Scientist: The target is a GIY-YIG nuclease family protein from Flavobacteriales.

Target sequence: MYKELKKIKVKNQFSFSIDDSLEEVCNAPENGSGIFLVYAVDGEEKELIMLGSTGTIQNDGTLKSKNGGLFDKIVNGHQFAKTGRKYSWPAQMKLENIARLEVYWYETFNDKNKVIPTFLEGQILQNYLDENARLPRWNVAF

Starting binder: SPEAEAAALARDISELKTSISDYENGNIDHPAGPGIKPSSIPERIKVLKKLLKKLLKKKAAMEAAQ

The predicted pose of the binder on its target:
Amino acid sequence: MYKELKKIKVKNQFSFSIDDSLEEVCNAPENGSGIFLVYAVDGEEKELIMLGSTGTIQNDGTLKSKNGGLFDKIVNGHQFAKTGRKYSWPAQMKLENIARLEVYWYETFNDKNKVIPTFLEGQILQNYLDENARLPRWNVAF
Amino acid sequence: SPEAEAAALARDISELKTSISDYENGNIDHPAGPGIKPSSIPERIKVLKKLLKKLLKKKAAMEAAQ
């Protein structure tokens, strides 16, 4: 686990198998901003394959939340096609023979924590890059 | 609400049709991750078309229930 995540108070996780409804299993907040980590799971083996984030900080230090927050970003955000993850993740998992994902989300900017989502995302991606000489394999760029 | 659900499904169908069309026309300037190879495009089109068929059936079922 990345040490930078230890201080974040509002957090949870969910599993997603190919036959699940992402809308039904995703427990991320619809009004919260932060980051999420996606692991491909094969038995006891977990591979971090993606980081994503939502929410930006305005010049006046306030959070500009996207409609639907982390929930909408995870479920309806586009990846692998111009369609939401609720459809594109099962498709990609079939192509790669991934049976299950584990998704960890963190609400990083609220009344309990004041961490810019992209900053925390960048710290974790930097650690990954230092260790692996590449970004997680589902990240295109940062 | 039934209206919001129908609107979301219509959006999803429209986005999926656009994605299939882009792949078929060689327009791959969309958010694809590393490791998406040109050789995988035919299989991706097949998968997306199966999904589109499923969503169109869902739409028909929702319209029949009104």

Colleague: Every structure here is predicted, and every binding outcome is inferred from those predictions rather than measured.

Scientist: The first trial changes the binder's Glu15 to Tyr. The glutamate lies against the target's His78 and hydrogen-bonds to it. What happens?

Colleague: The substitution is predicted to be harmful, so the starting design stays. The binder cannot be placed on the target with confidence, which leaves no new contacts to interpret. Perhaps the bulky ring fits poorly where a flexible polar side chain reached the histidine.

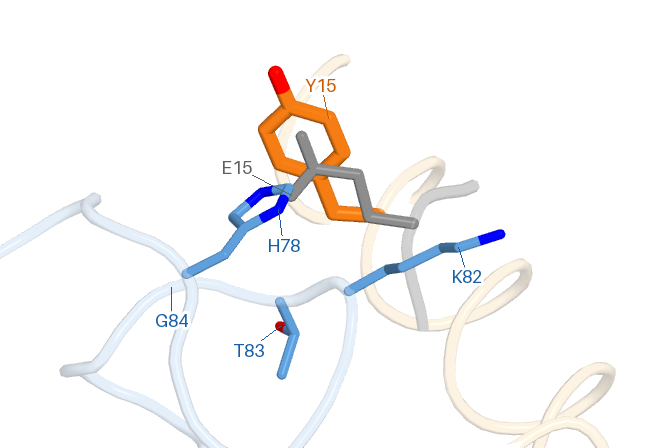
Binder Glu15 to Tyr, with the old side chain in gray, the new one in orange, and target His78, Lys82, Thr83 and Gly84 in blue. In every panel, a dashed line is a polar contact in that particular model; the description keeps to bonds found in a majority of the models.

Scientist: In the binder's second helix, Leu51 rests against the target's Tyr87. What about Leu51 to Arg?

Colleague: That is predicted to be harmless, but it brings no gain and is not kept. Arginine still touches Tyr87, so the hydrocarbon part of its side chain probably stands in for leucine.

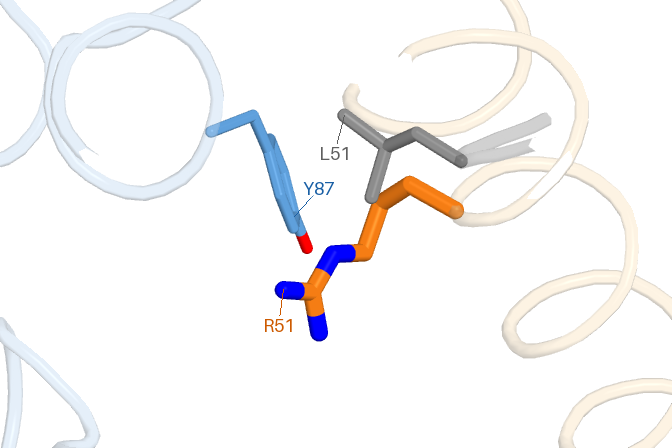
Binder Leu51 to Arg, shown with target Tyr87.

Scientist: One turn along, the binder's Leu55 touches the same tyrosine. How does Leu55 to Asn fare?

Colleague: It is predicted to be helpful, and this becomes the best design so far. Asparagine keeps the contact with target Tyr87 and adds a hydrogen bond, while binder Leu16 also comes against that residue. Tyrosine offers a hydroxyl as well as a ring, and giving it a polar partner may explain the gain.

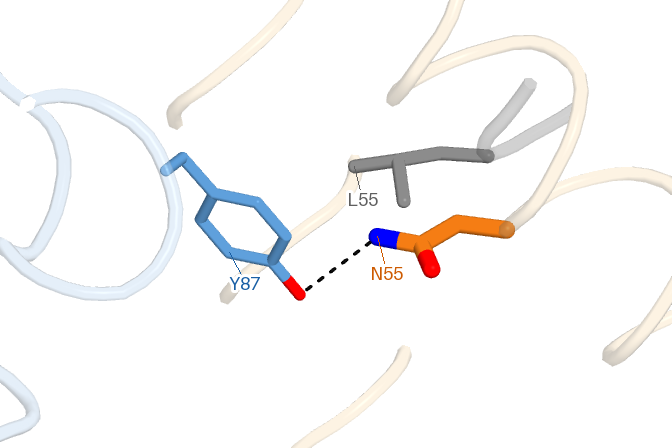
Binder Leu55 to Asn, shown with target Tyr87.

Scientist: And Glu43 to Arg? That glutamate, also in the binder's second helix, touches the target's Leu95.

Colleague: Reversing the charge is predicted to be harmful, so glutamate stays. Arginine keeps the Leu95 contact and even hydrogen-bonds to the backbone of target Lys94, though binder Ser40 loses touch with Leu95. Putting a positive charge near a lysine may cost more than the new bond returns.

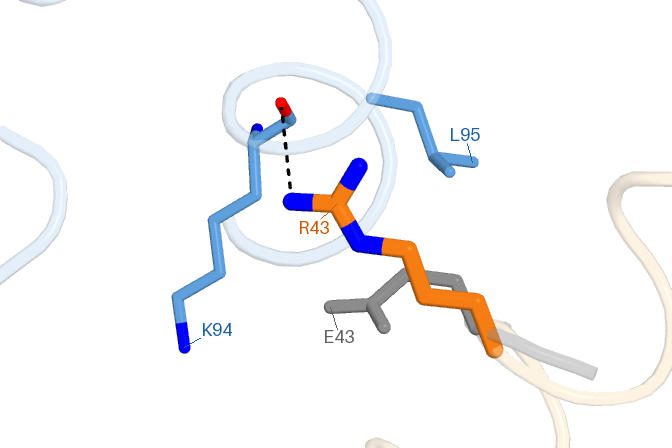
Binder Glu43 to Arg beside target Lys94 and Leu95.

Scientist: Back at binder position 51, where leucine meets target Tyr87, what does Leu51 to Phe do?

Colleague: The prediction is that it is very helpful, and Phe51 joins Asn55 in the best design so far. The ring reaches both Tyr87 and Pro90 on the target, and binder Leu48 now touches Tyr87 too. Aromatic faces sit well against proline and other aromatic rings, so phenylalanine likely covers this patch more fully than leucine or arginine.

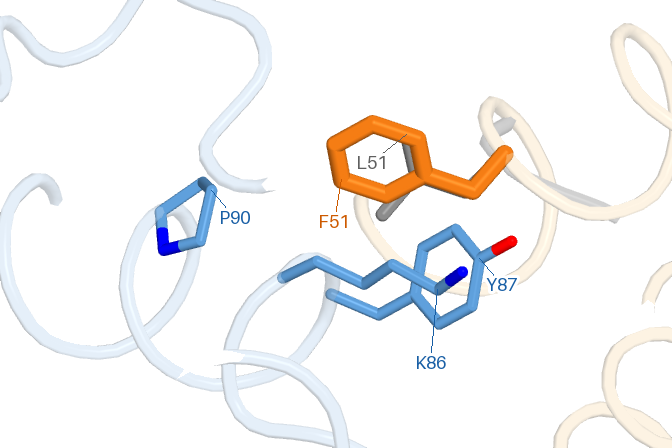
Binder Leu51 to Phe, with target Lys86, Tyr87 and Pro90.

Scientist: Leu16, in the binder's first helix, also leans on target Tyr87. What follows from Leu16 to Gln?

Colleague: This one is predicted to be harmful and is dropped. Glutamine touches the same tyrosine, so the contacts alone do not explain the result. One possibility is that its amide gives up water without finding a hydrogen-bond partner in return.

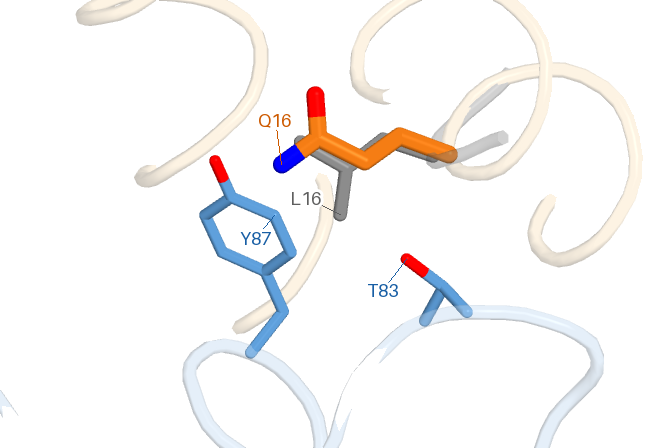
Binder Leu16 to Gln near target Thr83 and Tyr87.

Scientist: Further along that helix, Ser19 hydrogen-bonds to the backbone of the target's Lys82. How about Ser19 to Glu?

Colleague: It is predicted to be very harmful, and serine stays. Glutamate keeps that bond, touches target Ala81 and Thr83, and hydrogen-bonds to both the backbone and side chain of Thr83. However, binder Glu15 loses its hold on target His78. A longer, negative side chain may displace the neighboring glutamate, so that local gains come at the expense of a more useful contact.

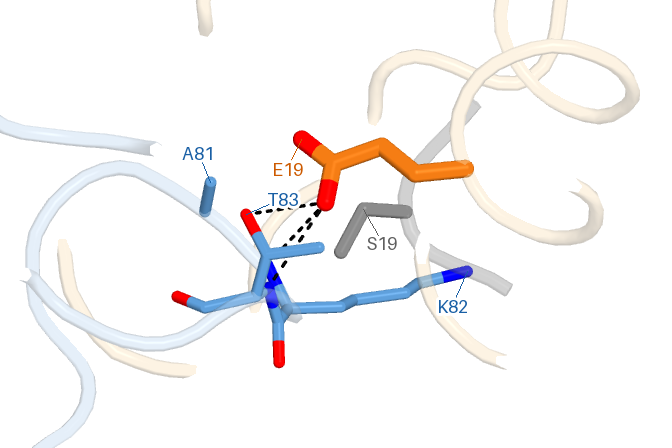
Binder Ser19 to Glu, with target Ala81, Lys82 and Thr83.

Scientist: Arg44, in the binder's second helix, hydrogen-bonds to target Gln92 and lies against Leu95. What is the effect of Arg44 to Ile?

Colleague: A very harmful one is predicted, so arginine is retained. Isoleucine touches target Ala91 and Leu95 but cannot make the bond to Gln92. Elsewhere the binder loses contacts with the target loop at Gln79, Phe80 and Ala81. The arginine may help seat the binder across both helix and loop.

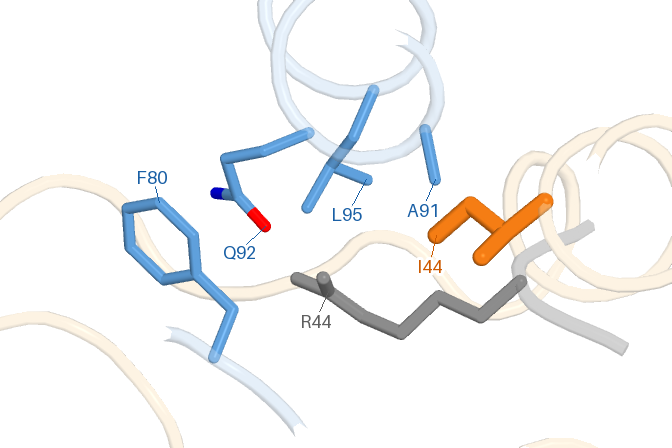
Binder Arg44 to Ile among target Phe80, Ala91, Gln92 and Leu95.

Scientist: In the binder's loop, Ala32 touches the target's Gln79. What comes of Ala32 to Arg?

Colleague: The change is predicted to be harmless, with no advantage, and alanine stays. Arginine only grazes target Phe80 and Val140, which suggests that its extra length and charge find little to engage.

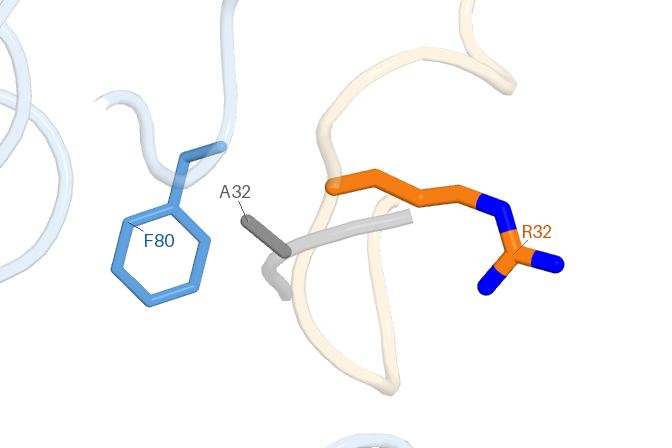
Binder Ala32 to Arg near target Phe80, with the old binder laid onto the new pose.

Scientist: Binder Glu15 currently hydrogen-bonds to target His78 and touches both it and Thr83. What about Glu15 to Gln?

Colleague: Removing the charge is predicted to be harmless, and the best design so far is unchanged. Glutamine preserves the hydrogen bond to His78 and the contact with Thr83. The position seems to need a polar group of about this shape more than a negative charge.

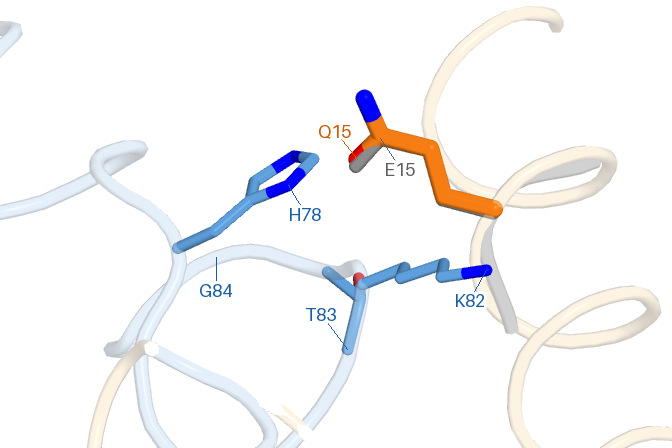
Binder Glu15 to Gln, with target His78, Lys82, Thr83 and Gly84.

Scientist: The binder's Phe51 spans the target's Tyr87 and Pro90. How does Phe51 to Arg compare?

Colleague: It is predicted to be very harmful, so phenylalanine remains. Arginine touches Tyr87 but misses Pro90, and binder Glu15 sits less snugly against target His78. This fits the earlier trials: arginine matches leucine, but neither reaches the proline, which probably accounts for much of the ring's advantage.

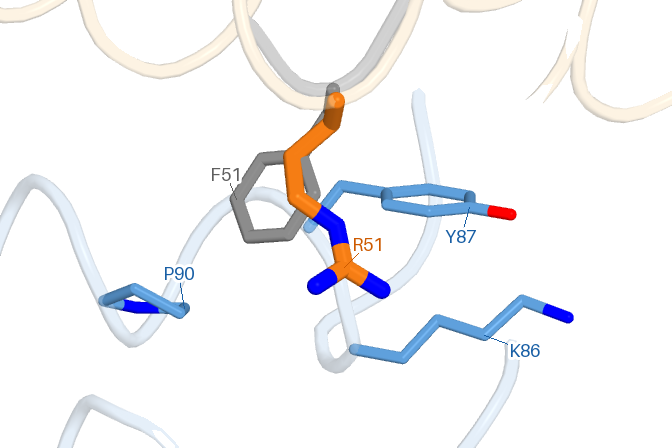
Binder Phe51 to Arg, with target Lys86, Tyr87 and Pro90.

Scientist: What about Arg44 to Asn, replacing the binder arginine that bonds to target Gln92 and touches Leu95?

Colleague: That substitution is predicted to be very harmful and is not kept. Asparagine touches target Ala91, both original contacts disappear, and the binder shifts on the target. Since neither isoleucine nor a short polar residue serves, the position likely needs reach and hydrogen bonding together.

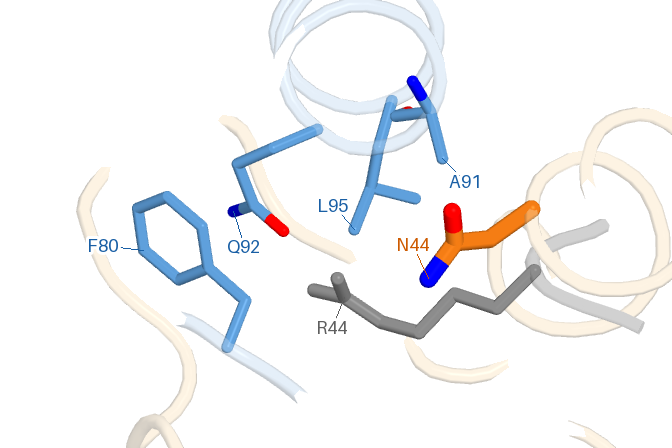
Binder Arg44 to Asn among target Phe80, Ala91, Gln92 and Leu95.

Scientist: Asp22, in the binder's first helix, forms a salt bridge with the target's Lys82. What does Asp22 to Leu do?

Colleague: Leucine is predicted to be harmless there, though no better, so aspartate stays. It rests against Lys82, and binder Glu15 gains a hydrogen bond to target Thr83. Lysine has a long hydrocarbon stem beneath its charge, so nonpolar contact may make up for the lost bridge.

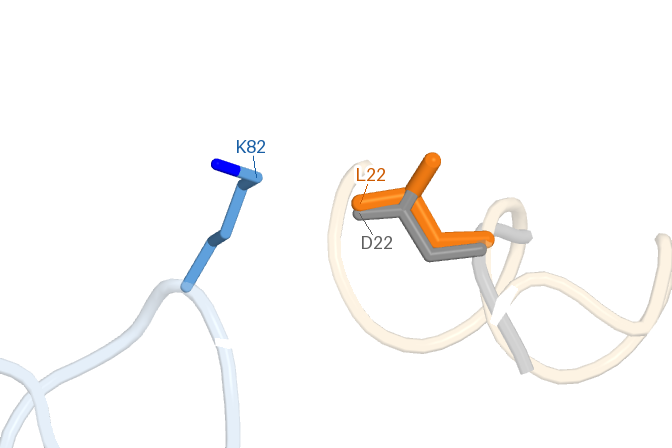
Binder Asp22 to Leu beside target Lys82.

Scientist: Gly33, in the binder's loop, just brushes the target's Phe80, Trp138 and Val140. How does Gly33 to Tyr turn out?

Colleague: It is predicted to be helpful, and Tyr33 is carried forward with Phe51 and Asn55. The tyrosine lies against target Ala81 and Lys82. Nearby, binder Ala32 forms a backbone-to-backbone hydrogen bond with Ala81 and binder His30 touches Lys82, while some other contacts with this target loop are lost. The gain may come from both the added ring and the altered fit between the loops.

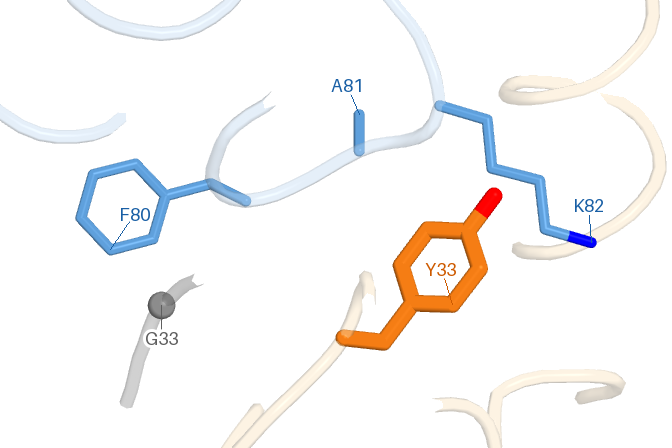
Binder Gly33 to Tyr near target Phe80, Ala81 and Lys82, with the old binder laid onto the new pose.

Scientist: Ser40, in the binder's second helix, touches target Leu95. What happens with Ser40 to Tyr?

Colleague: Here the ring is predicted to be harmful, and serine is kept. Tyrosine contacts target Gln92 and Leu95, while binder Arg44 leaves Leu95 and meets target Phe80. The larger residue may be competing for the surface that the arginine uses.

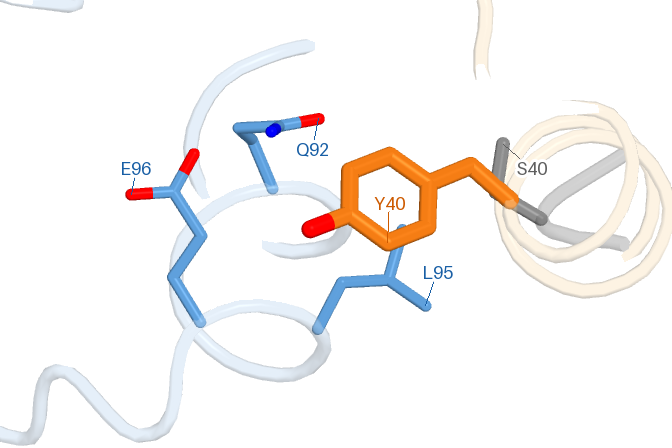
Binder Ser40 to Tyr, with target Gln92, Leu95 and Glu96.

Scientist: Binder Glu15 now touches and hydrogen-bonds to both His78 and Thr83 of the target. And Glu15 to Lys?

Colleague: Lysine is predicted to be harmful, so glutamate stays. It still touches both residues and bonds to His78, but the bond to Thr83 is gone. Binder Arg11 also moves away from the like charge of target Lys86, evidently without making up the difference. Since neutral glutamine is tolerated, the trouble may be a positive charge near the target's lysines, along with the lost bond.

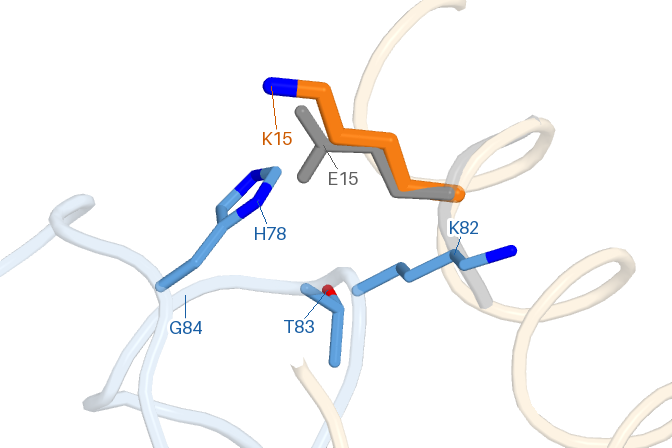
Binder Glu15 to Lys, with target His78, Lys82, Thr83 and Gly84.

Scientist: Which design ranks best overall?

Colleague: The one combining Gly33 to Tyr, Leu51 to Phe and Leu55 to Asn. It is predicted to bind far better than the starting design, and its interface is modelled with confidence.

Its sequence is: SPEAEAAALARDISELKTSISDYENGNIDHPAYPGIKPSSIPERIKVLKKFLKKNLKKKAAMEAAQ

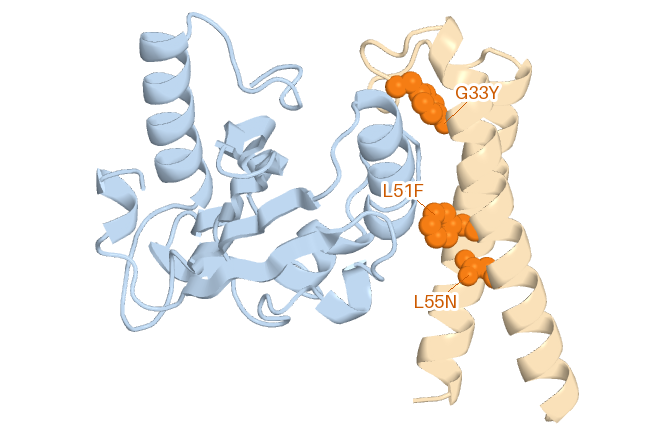
The whole final complex, with the target in pale blue, the binder in pale orange, and the side chains that differ from the start as orange spheres.

Scientist: So what does this target want from a binder?

Colleague: The predictions favor surrounding the target's Tyr87 with both nonpolar and polar partners. On the binder, that means an aromatic ring at 51 that also reaches target Pro90, a hydrophobic residue at 16, and a hydrogen-bonding side chain such as asparagine at 55. Binder Asp12 also bonds to Tyr87 and pairs with target Lys86, though no trial tests it. Further along the target helix, Gln92 and Leu95 are best served by a long hydrogen-bond donor, the binder's Arg44.

Facing the target loop from His78 to Thr83, they favor glutamate or glutamine at binder position 15, a small polar residue at 19 and tyrosine at 33. Binder positions 22 and 32 look more forgiving.

The binder substitutions to avoid, by these predictions, are lysine or tyrosine at 15, glutamine at 16, arginine at 43, shorter side chains at 44, and loss of the ring at 51. Glutamate at 19 and tyrosine at 40 are also disfavored, since each appears to gain contacts of its own at a neighbor's expense.